Substitutions in a minibinder against an RNA 2',3'-cyclic phosphodiesterase

The target was the RNA 2',3'-cyclic phosphodiesterase from Rheinheimera.

Target sequence: MHWPGGDCRLFVGVGLSAAQQQQMAAVLATLPAALKPVPLQNLHLTLRFLGQSSESQARQLWALLAAATLPAFSVRLDELLCWPGPEVLCLAGAVSDPALQKLDKVIEQAAVQAAYPAPQHQLHPHVTLARHARQLPEPPITVPLLQLQPDQLHLYQSVSTPAGVRYPILASLPLQPVYSV

Starting binder sequence: MPSSSSRTARFRLERRRKDEDEWIYIFTVEAPPDASLSYAVAAFGNAFFPDFLDDPDLEWRLTPIR

The two are predicted to dock like this:
């Protein structure tokens, strides 16, 4: 893990494949002009927002995850939602795969042991497509099913730049096929 | 992290666009009385994505409630 220095805003998540990014590019091209599409390289599913973190705290978390079993999972993102509070348009899905339920618990346990807050709300899997959304698009848009089957877990940094937010990957761990599915 | 604190307080997270007057409610969360914004979002859980916290057109406030 290369640490960029100081405290960093972090989250644990998974990315989209290049093919899935290209699939979403077609959807993003249909959005109303008022929306601000997420850049394709920024598309991801967050499993655990960590907040502002020290290097030592992040290394403790990652060591705990590296020592754990991290099951590979599948998730279907088939519902277009607008969350007007944060002003985001996203594709969302449910936690139906037992492997994702187990992975969520493993990440929570490691994060709590590394002194991150225990989450008060359950994981709601989603990929944010665009910002500045106060309502669903009119007329309605057609969105394909997005099924994620990632093979790596990432530690992401959130970095503000003049060109917008970026999510460099600080570390990665393989997700492993396990018996639970 | 607050040491010894088993005490929590309840907070409202709200946002406002800098060119608008209205504060928009996002969520309520329980956190230690001295919690930062970043801590409160992490304590809420996995419903939010952190990039909206970095939006230069938004202001944020975390307000304790009884």
């Amino acid at each position: 893990m290369h640490w960029p220095g100081g405290d960093c805003r972090l989250f644990v998540g998974v990315g989209l494949s290049a093919a899935q990014q290209q699939q979403m590019a077609a959807v993003l091209a249909t959005l109303p002009a008022a929306l601000k599409p997420v850049p394709l390289q920024n598309l991801h599913l967050t499993l655990r927002f960590l907040g502002q973190s020290s290097e030592s705290q992040a290394r403790q978390l990652w060591a705990l995850l590296a020592a754990a079993t991290l099951p590979a999972f599948s998730v279907r993102l088939d519902e277009l939602l607008c969350w007007p509070g944060p002003e985001v348009l996203c594709l969302a899905g449910a936690v139906s795969d037992p492997a994702l339920q187990k992975l969520d618990k493993v990440i929570e346990q490691a994060a709590v042991q590394a002194a991150y807050p225990a989450p008060q709300h359950q994981l709601h899997p989603h990929v944010t497509l665009a910002r500045h959304a106060r309502q669903l698009p009119e007329p309605p848009i057609t969105v394909p099913l997005l099924q994620l089957q990632p093979d790596q877990l990432h530690l992401y940094q959130s970095v503000s730049t003049p060109a917008g937010v970026r999510y460099p990957i600080l570390a990665s761990l393989p997700l492993q096929p396990v018996y639970s599915v | 992290m607050p040491s010894s604190s088993s005490r929590t307080a309840r907070f409202r997270l709200e946002r406002r666009r800098k060119d608008e007057d209205e504060w928009i409610y996002i969520f309520t969360v329980e956190a230690p009385p001295d919690a930062s914004l970043s801590y409160a979002v992490a304590a809420f859980g996995n419903a939010f994505f952190p990039d909206f916290l970095d939006d230069p057109d938004l202001e944020w406030r975390l307000t304790p409630i009884r």

All structures and changes in binding described here were computed by a model that scores predicted interfaces, and none was measured.

Trial 1. The substitution S38->N was made in the binder's first helix, where the serine hydrogen-bonded to the backbone of target Q52. The variant came out behind the starting design in the prediction. Asparagine rested against Q52 without that bond, and binder F44 lost its backbone bond to target H121. The short hydroxyl probably suited this spot better than the longer amide.

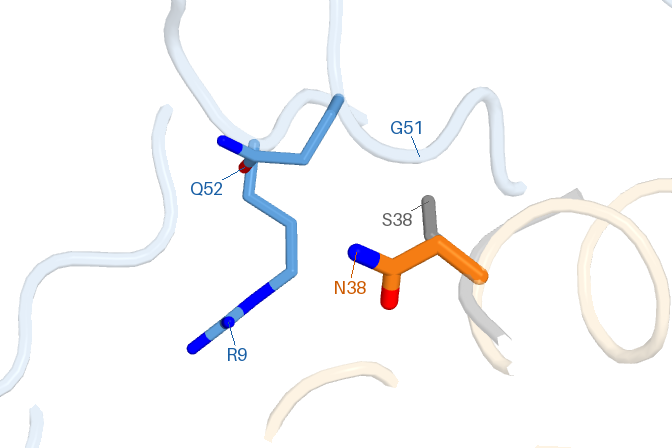
S38->N beside target R9, G51 and Q52, with the old side chain gray, the new one orange and target residues blue. Throughout, dashed lines are the polar contacts of just the one model drawn; the text goes by what most predictions agree on, which may be fewer bonds.

Trial 2. R15->Q, R17->S and G45->K were introduced together. Both arginines, on the binder's first strand, formed salt bridges with target E87, and R15 also hydrogen-bonded to the backbone of target P84 and G85. The loop glycine only grazed target P119 and H121. The predicted effect was strongly negative, and the variant could not be placed reliably on the target. Losing the positive charges around E87 may have been responsible, though a bulky lysine in place of glycine could equally have interfered.

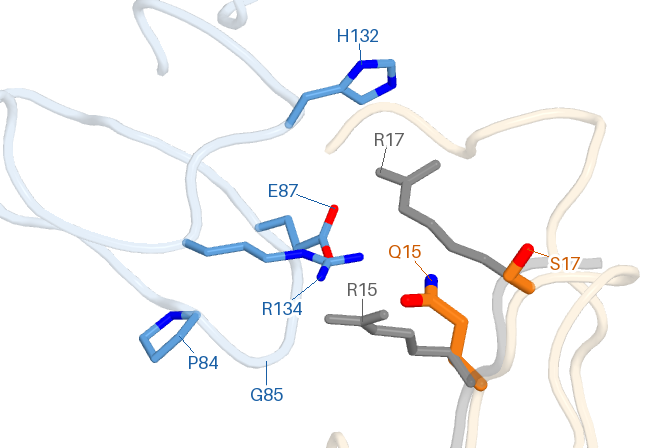
R15->Q and R17->S, overlaid on the earlier design's pose, with target P84, G85, E87, H132 and R134.

Trial 3. S6->G altered a loop residue near the binder's N-terminus that had no persistent contact with the target. The modelled interaction was essentially unchanged. Glycine made no lasting contact either, and although binder R17 gained a hydrogen bond to target H132, the starting design remained the best so far.

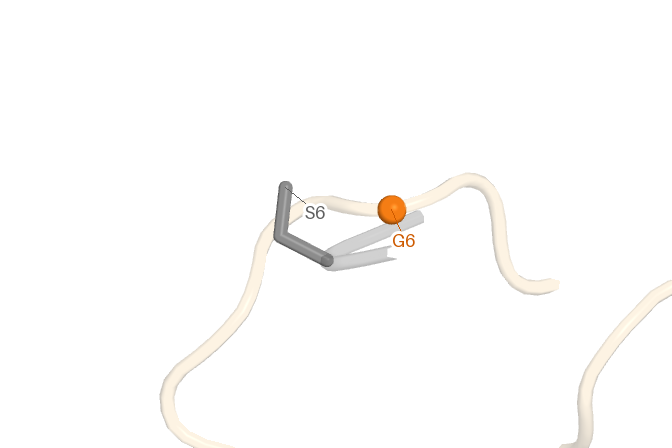
S6->G, with no target residue near enough to be drawn.

Trial 4. D55->N removed the charge from a binder loop residue at the fringe of target R131 and H132. This variant was inferior by the score. Asparagine only brushed target P86 and R131, while binder N46 lost contact with target L47. A negative charge near R131 may have been useful even without close contact.

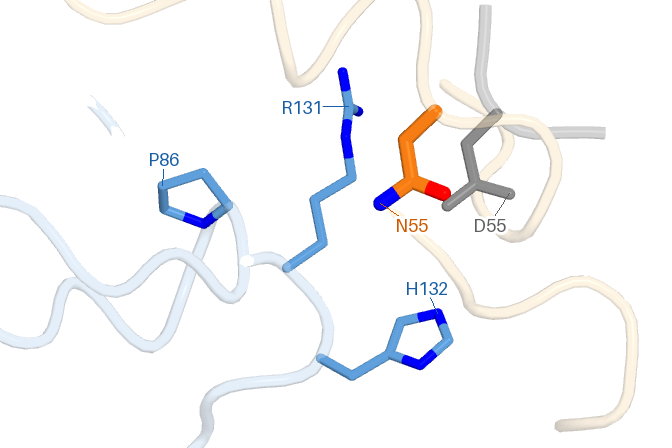
D55->N near target P86, R131 and H132.

Trial 5. A43->I enlarged a residue in the binder's first helix that lay against target P117 and shared a backbone hydrogen bond with target Q120. The substitution was predicted to destabilize the complex. Isoleucine touched both residues, but the backbone bond disappeared, as did the one between binder F44 and target H121. Binder N46 also traded target L47 and L123 for P119. The extra bulk seemed to disturb the close approach of the two main chains.

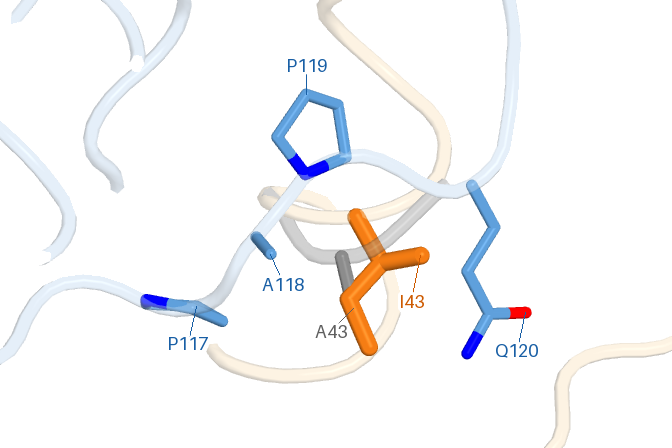
A43->I beside target P117 to Q120.

Trial 6. A43->V placed a smaller branched residue at the same binder position, where alanine met target P117 and the Q120 backbone. The modelled interaction got weaker. Valine kept the Q120 bond and touched both residues, yet the bonds from binder F44 to target H121 and from binder D51 to target R131 were lost. As with isoleucine, branching next to the backbone, which helices generally tolerate poorly, may have been the difficulty.

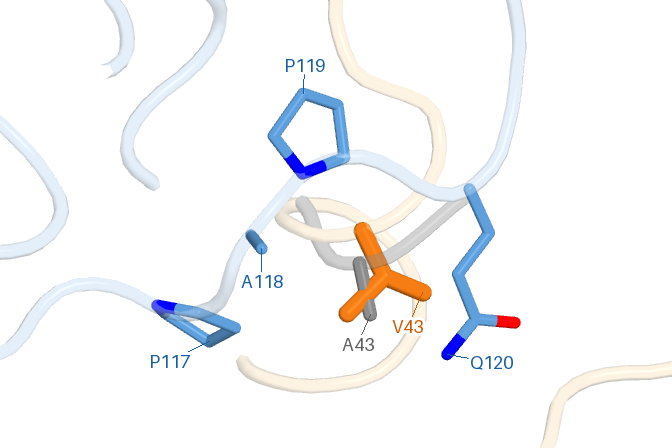
A43->V beside target P117 to Q120.

Trial 7. Y39->D replaced a tyrosine in the binder's first helix that leaned on target P117. The predicted effect was negative. Aspartate made no sustained contact with the target. Aromatic rings pack well against proline, and a short, charged side chain presumably could not supply that surface.

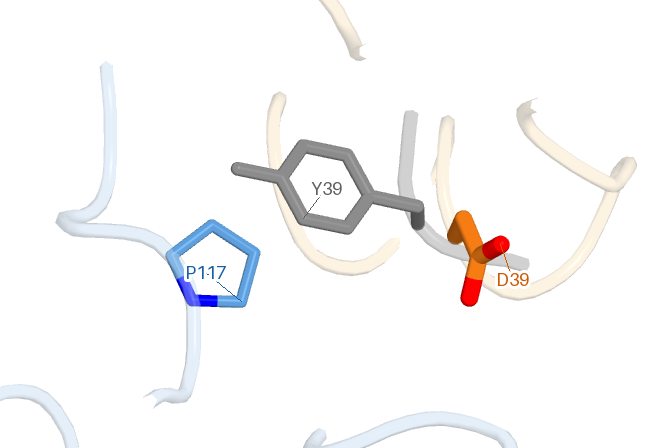
Y39->D with target P117.

Trial 8. F49->P changed the loop residue just before the binder's second helix, where phenylalanine made only a glancing contact with target T46. The variant came out ahead in the prediction and became the best design so far. Proline nestled against target W83, V88, C90 and H126, and binder N46 gained a backbone hydrogen bond with target H124, although binder D54 lost its bond to target S158. The compact ring probably fitted this largely hydrophobic recess better and may have stiffened the loop.

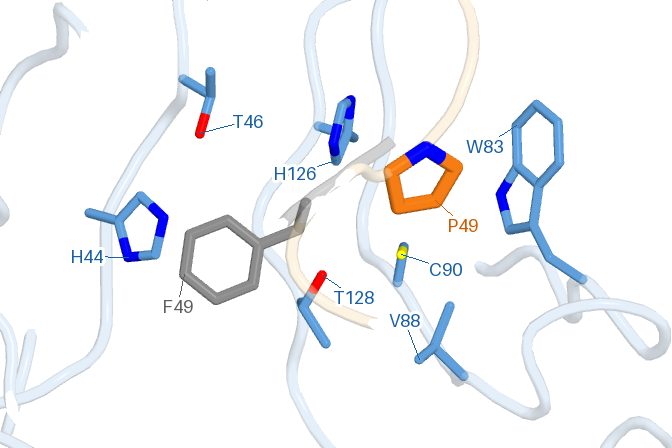
F49->P among target H44, T46, W83, V88, C90, H126 and T128.

Trial 9. V41->E, A47->L and L53->F were added to the design carrying P49. Binder V41 and L53, in the first and second helices respectively, both rested on target F49, while the loop residue A47 shared a backbone bond with target Q122. The combination was predicted to stabilize the complex and was carried forward as the best design so far. E41 formed a salt bridge with target R9, and both E41 and F53 kept contact with target F49. Binder L47 gave up the Q122 bond but lay against target W83 and H121, and binder F27 now reached H121 too. The charge pair and the added hydrophobic surface were both plausible contributors, but their effects could not be separated.

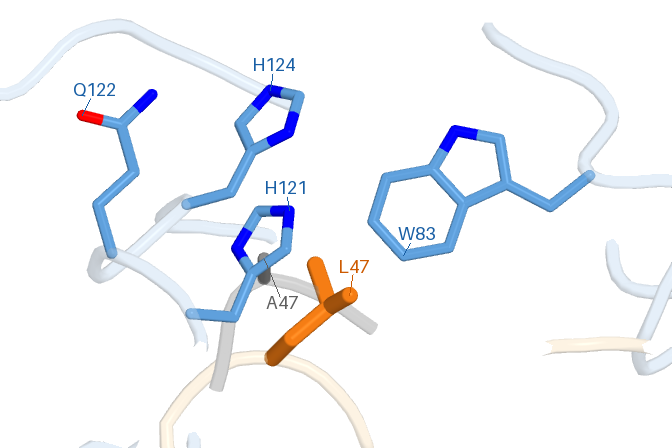
A47->L with target W83, H121, Q122 and H124.

Trial 10. N46->R, L47->F and F52->P were combined in the binder's central loop and second helix. N46 had hydrogen-bonded to the backbone of target H121 and H124, L47 had touched target W83 and H121, and F52 had covered target W83, P86 and V88. The variant was far inferior by the score to the best design so far. Arginine formed a salt bridge with target D104 but lacked the H121 bond, and neither F47 nor P52 reached W83. Binder P50 also lost target H44 and Y167. Uncovering the tryptophan may have outweighed the new charge pair, though no single substitution could be blamed.

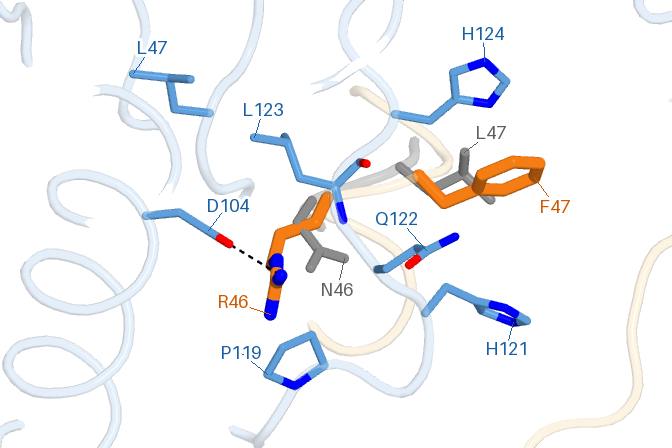
N46->R and L47->F with target L47, D104, P119 and H121 to H124.

Trial 11. D55->E lengthened the binder's loop aspartate, which by this stage lay against target R131 and formed a salt bridge with it. The modelled interaction got much weaker. Glutamate kept the salt bridge but not the close packing, and the binder shifted on the target. Binder N46 found new backbone partners, while binder R17 lost target H132 and binder F27 lost target H121. Together with trial 4, this suggested that both the charge and the short reach of aspartate mattered.

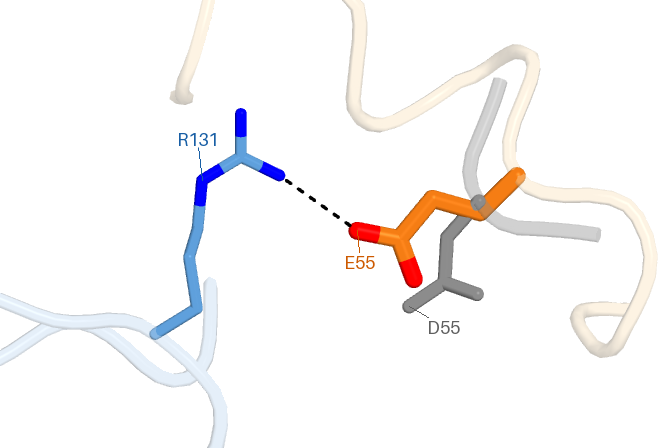
D55->E and target R131, with the previous binder overlaid on the new pose.

Trial 12. A43->V was tried again, now in the best design so far, where the binder's alanine touched target Q120 and bonded to its backbone. The variant came out behind in the prediction. Valine preserved both interactions and added contact with target P117, so the contacts did not explain the result. It did agree with the earlier preference for alanine over branched residues.

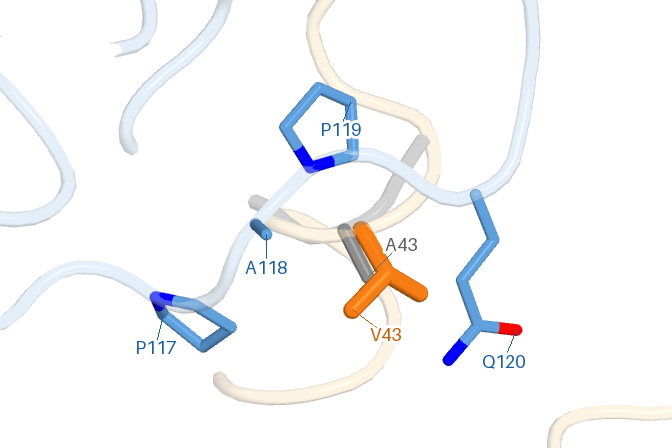
A43->V in the later design, beside target P117 to Q120.

Trial 13. I26->E put a charge on the binder's second strand, where isoleucine sat against target G85. The substitution was predicted to destabilize the complex greatly. Glutamate scarcely reached G85, the binder moved, and binder R15 lost its salt bridge with target E87. A carboxylate was probably ill suited to a target loop that offered glycine, proline and an acidic residue of its own.

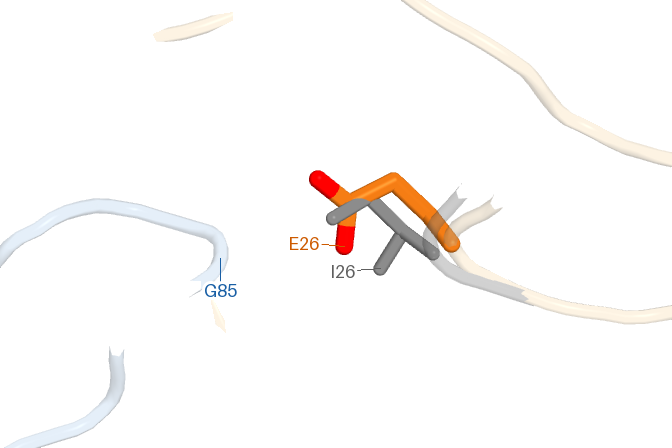
I26->E with target G85.

Trial 14. P50->S altered the start of the binder's second helix, where proline was surrounded by target F11, H44, T46, F49 and Y167. The predicted effect was large and negative. Serine still touched the phenylalanines and hydrogen-bonded to H44 and T46, but it did not reach Y167. Binder L47 also lost target W83, and binder D51 lost its bond to target T128. The new polar bonds apparently could not replace a rigid, nonpolar ring in this aromatic pocket.

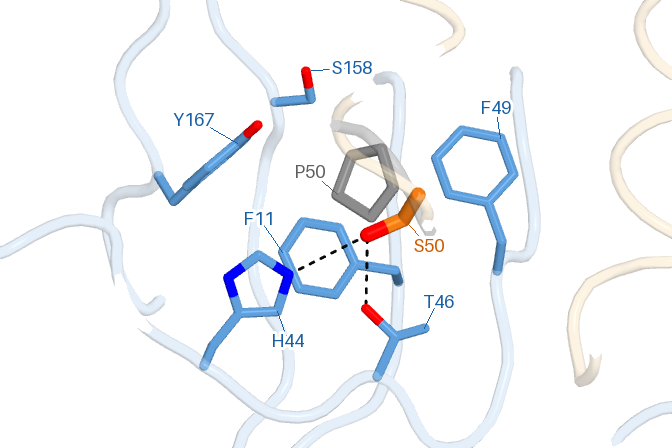
P50->S among target F11, H44, T46, F49, S158 and Y167.

Trial 15. L58->I exchanged isomers on the binder's third strand, where leucine was only in marginal contact with target P86. By the score, the variant was much inferior. Isoleucine had no regular target contact. Binder D57 lost its links to target R131 and H132, while binder D51 gained a salt bridge with R131 and lost its bond to target T128. The effect was probably indirect, with altered packing inside the binder repositioning these aspartates.

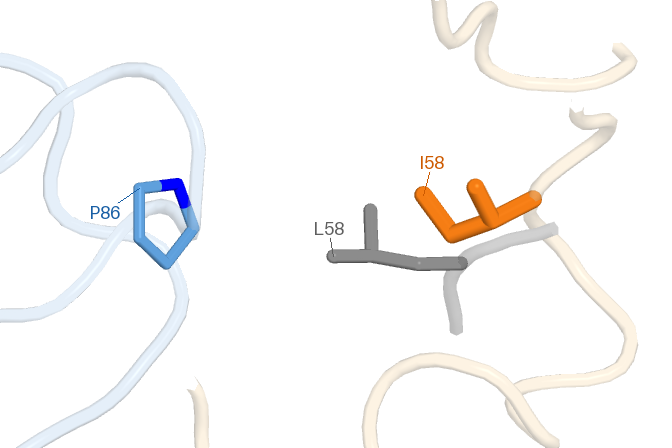
L58->I with target P86.

Trial 16. F52->L, made alone, replaced the aromatic ring in the binder's second helix that spanned target W83, P86 and V88. The variant fell far behind in the prediction. Leucine retained only P86, and the contacts of binder R17 with target H132 and binder F27 with target H121 vanished. Like proline in trial 10, leucine failed to reach W83, which suggested that this patch needed a large ring.

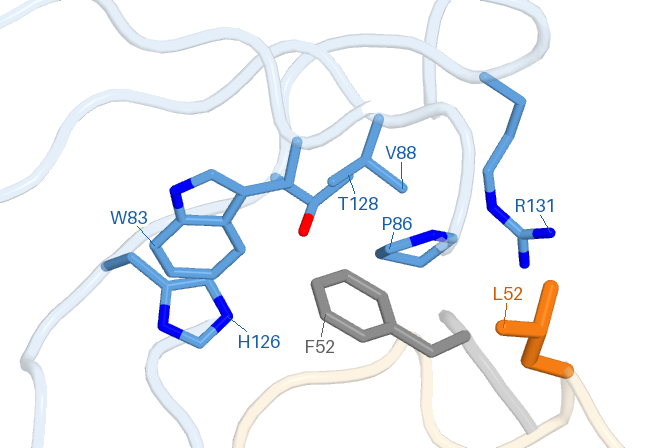
F52->L among target W83, P86, V88, H126, T128 and R131.

Trial 17. I26->E, P32->D and F52->L were made together. Binder I26 had rested on target G85 and binder F52 on target W83, P86 and V88, whereas the loop residue P32 had no consistent target contact. The modelled interaction became far weaker. The binder shifted, with E26 lying against G85, L52 touching only P86 and D32 still making no stable contact. I26->E and F52->L had each been costly alone and probably sufficed to explain the result, leaving the effect of P32->D unknown.

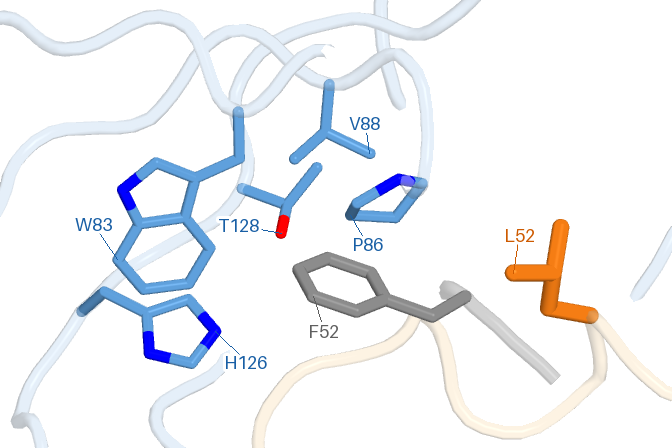
F52->L in the combined variant, with target W83, P86, V88, H126 and T128.

Trial 18. L47->A, P50->Q and D55->S changed the binder's second helix and its flanking loops. L47 had touched target W83 and H121, P50 had occupied the pocket around target F11 and Y167, and D55 had paired with target R131. The predicted effect was strongly negative, and no dependable binding arrangement emerged. Removing hydrophobic contacts and a salt bridge at once was a likely cause, but the individual contributions were unresolved.

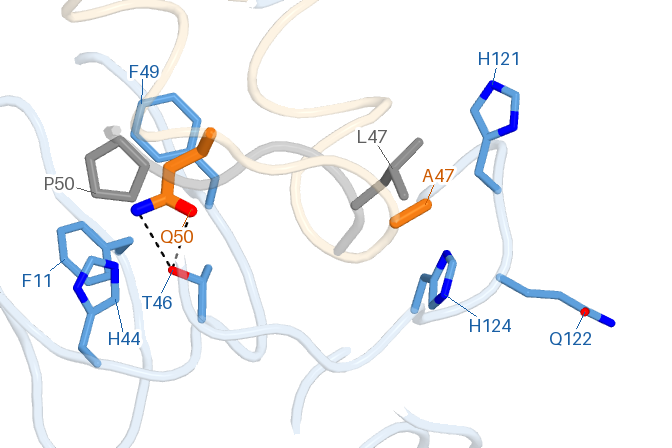
P50->Q and L47->A with target F11, H44, T46, F49, H121, Q122 and H124.

The best design overall was that of trial 9, carrying V41->E, A47->L, F49->P and L53->F. It was far superior to the starting design by the score, and its interface was predicted with confidence.

Final binder sequence: MPSSSSRTARFRLERRRKDEDEWIYIFTVEAPPDASLSYAEAAFGNLFPPDFFDDPDLEWRLTPIR

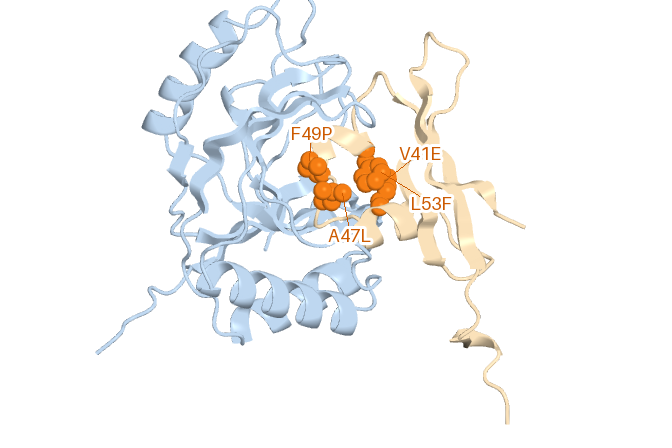
The whole final complex, with the target pale blue, the binder pale orange and side chains that differ from the start as orange spheres.

At the centre of the interface, the predictions favored compact rings followed by a large aromatic residue: binder P49 against target T46 and H126, binder P50 in the pocket lined by target F11, F49 and Y167, and binder F52 across target W83, P86 and V88. Binder E41, L47 and F53 were favored as a group, meeting target R9, W83 and F49 respectively. Toward the edges, the predictions favored an aromatic residue at binder position 39 for target P117, a nonpolar one at 26 for target G85, and leucine at 58. Small residues were preferred at 38 and 43, where serine and alanine allowed hydrogen bonds to the target backbone.

The favored charge pattern placed acidic binder residues opposite target R9 and R131, with aspartate specifically at 55, and binder R15 and R17 beside target E87, although these arginines were never tested alone. The predictions argued against branching at binder position 43, acidic residues at 26 or 39, a polar residue at 50 and a smaller side chain at 52. New hydrogen bonds or salt bridges did not improve predicted binding when they came at the expense of the central hydrophobic packing.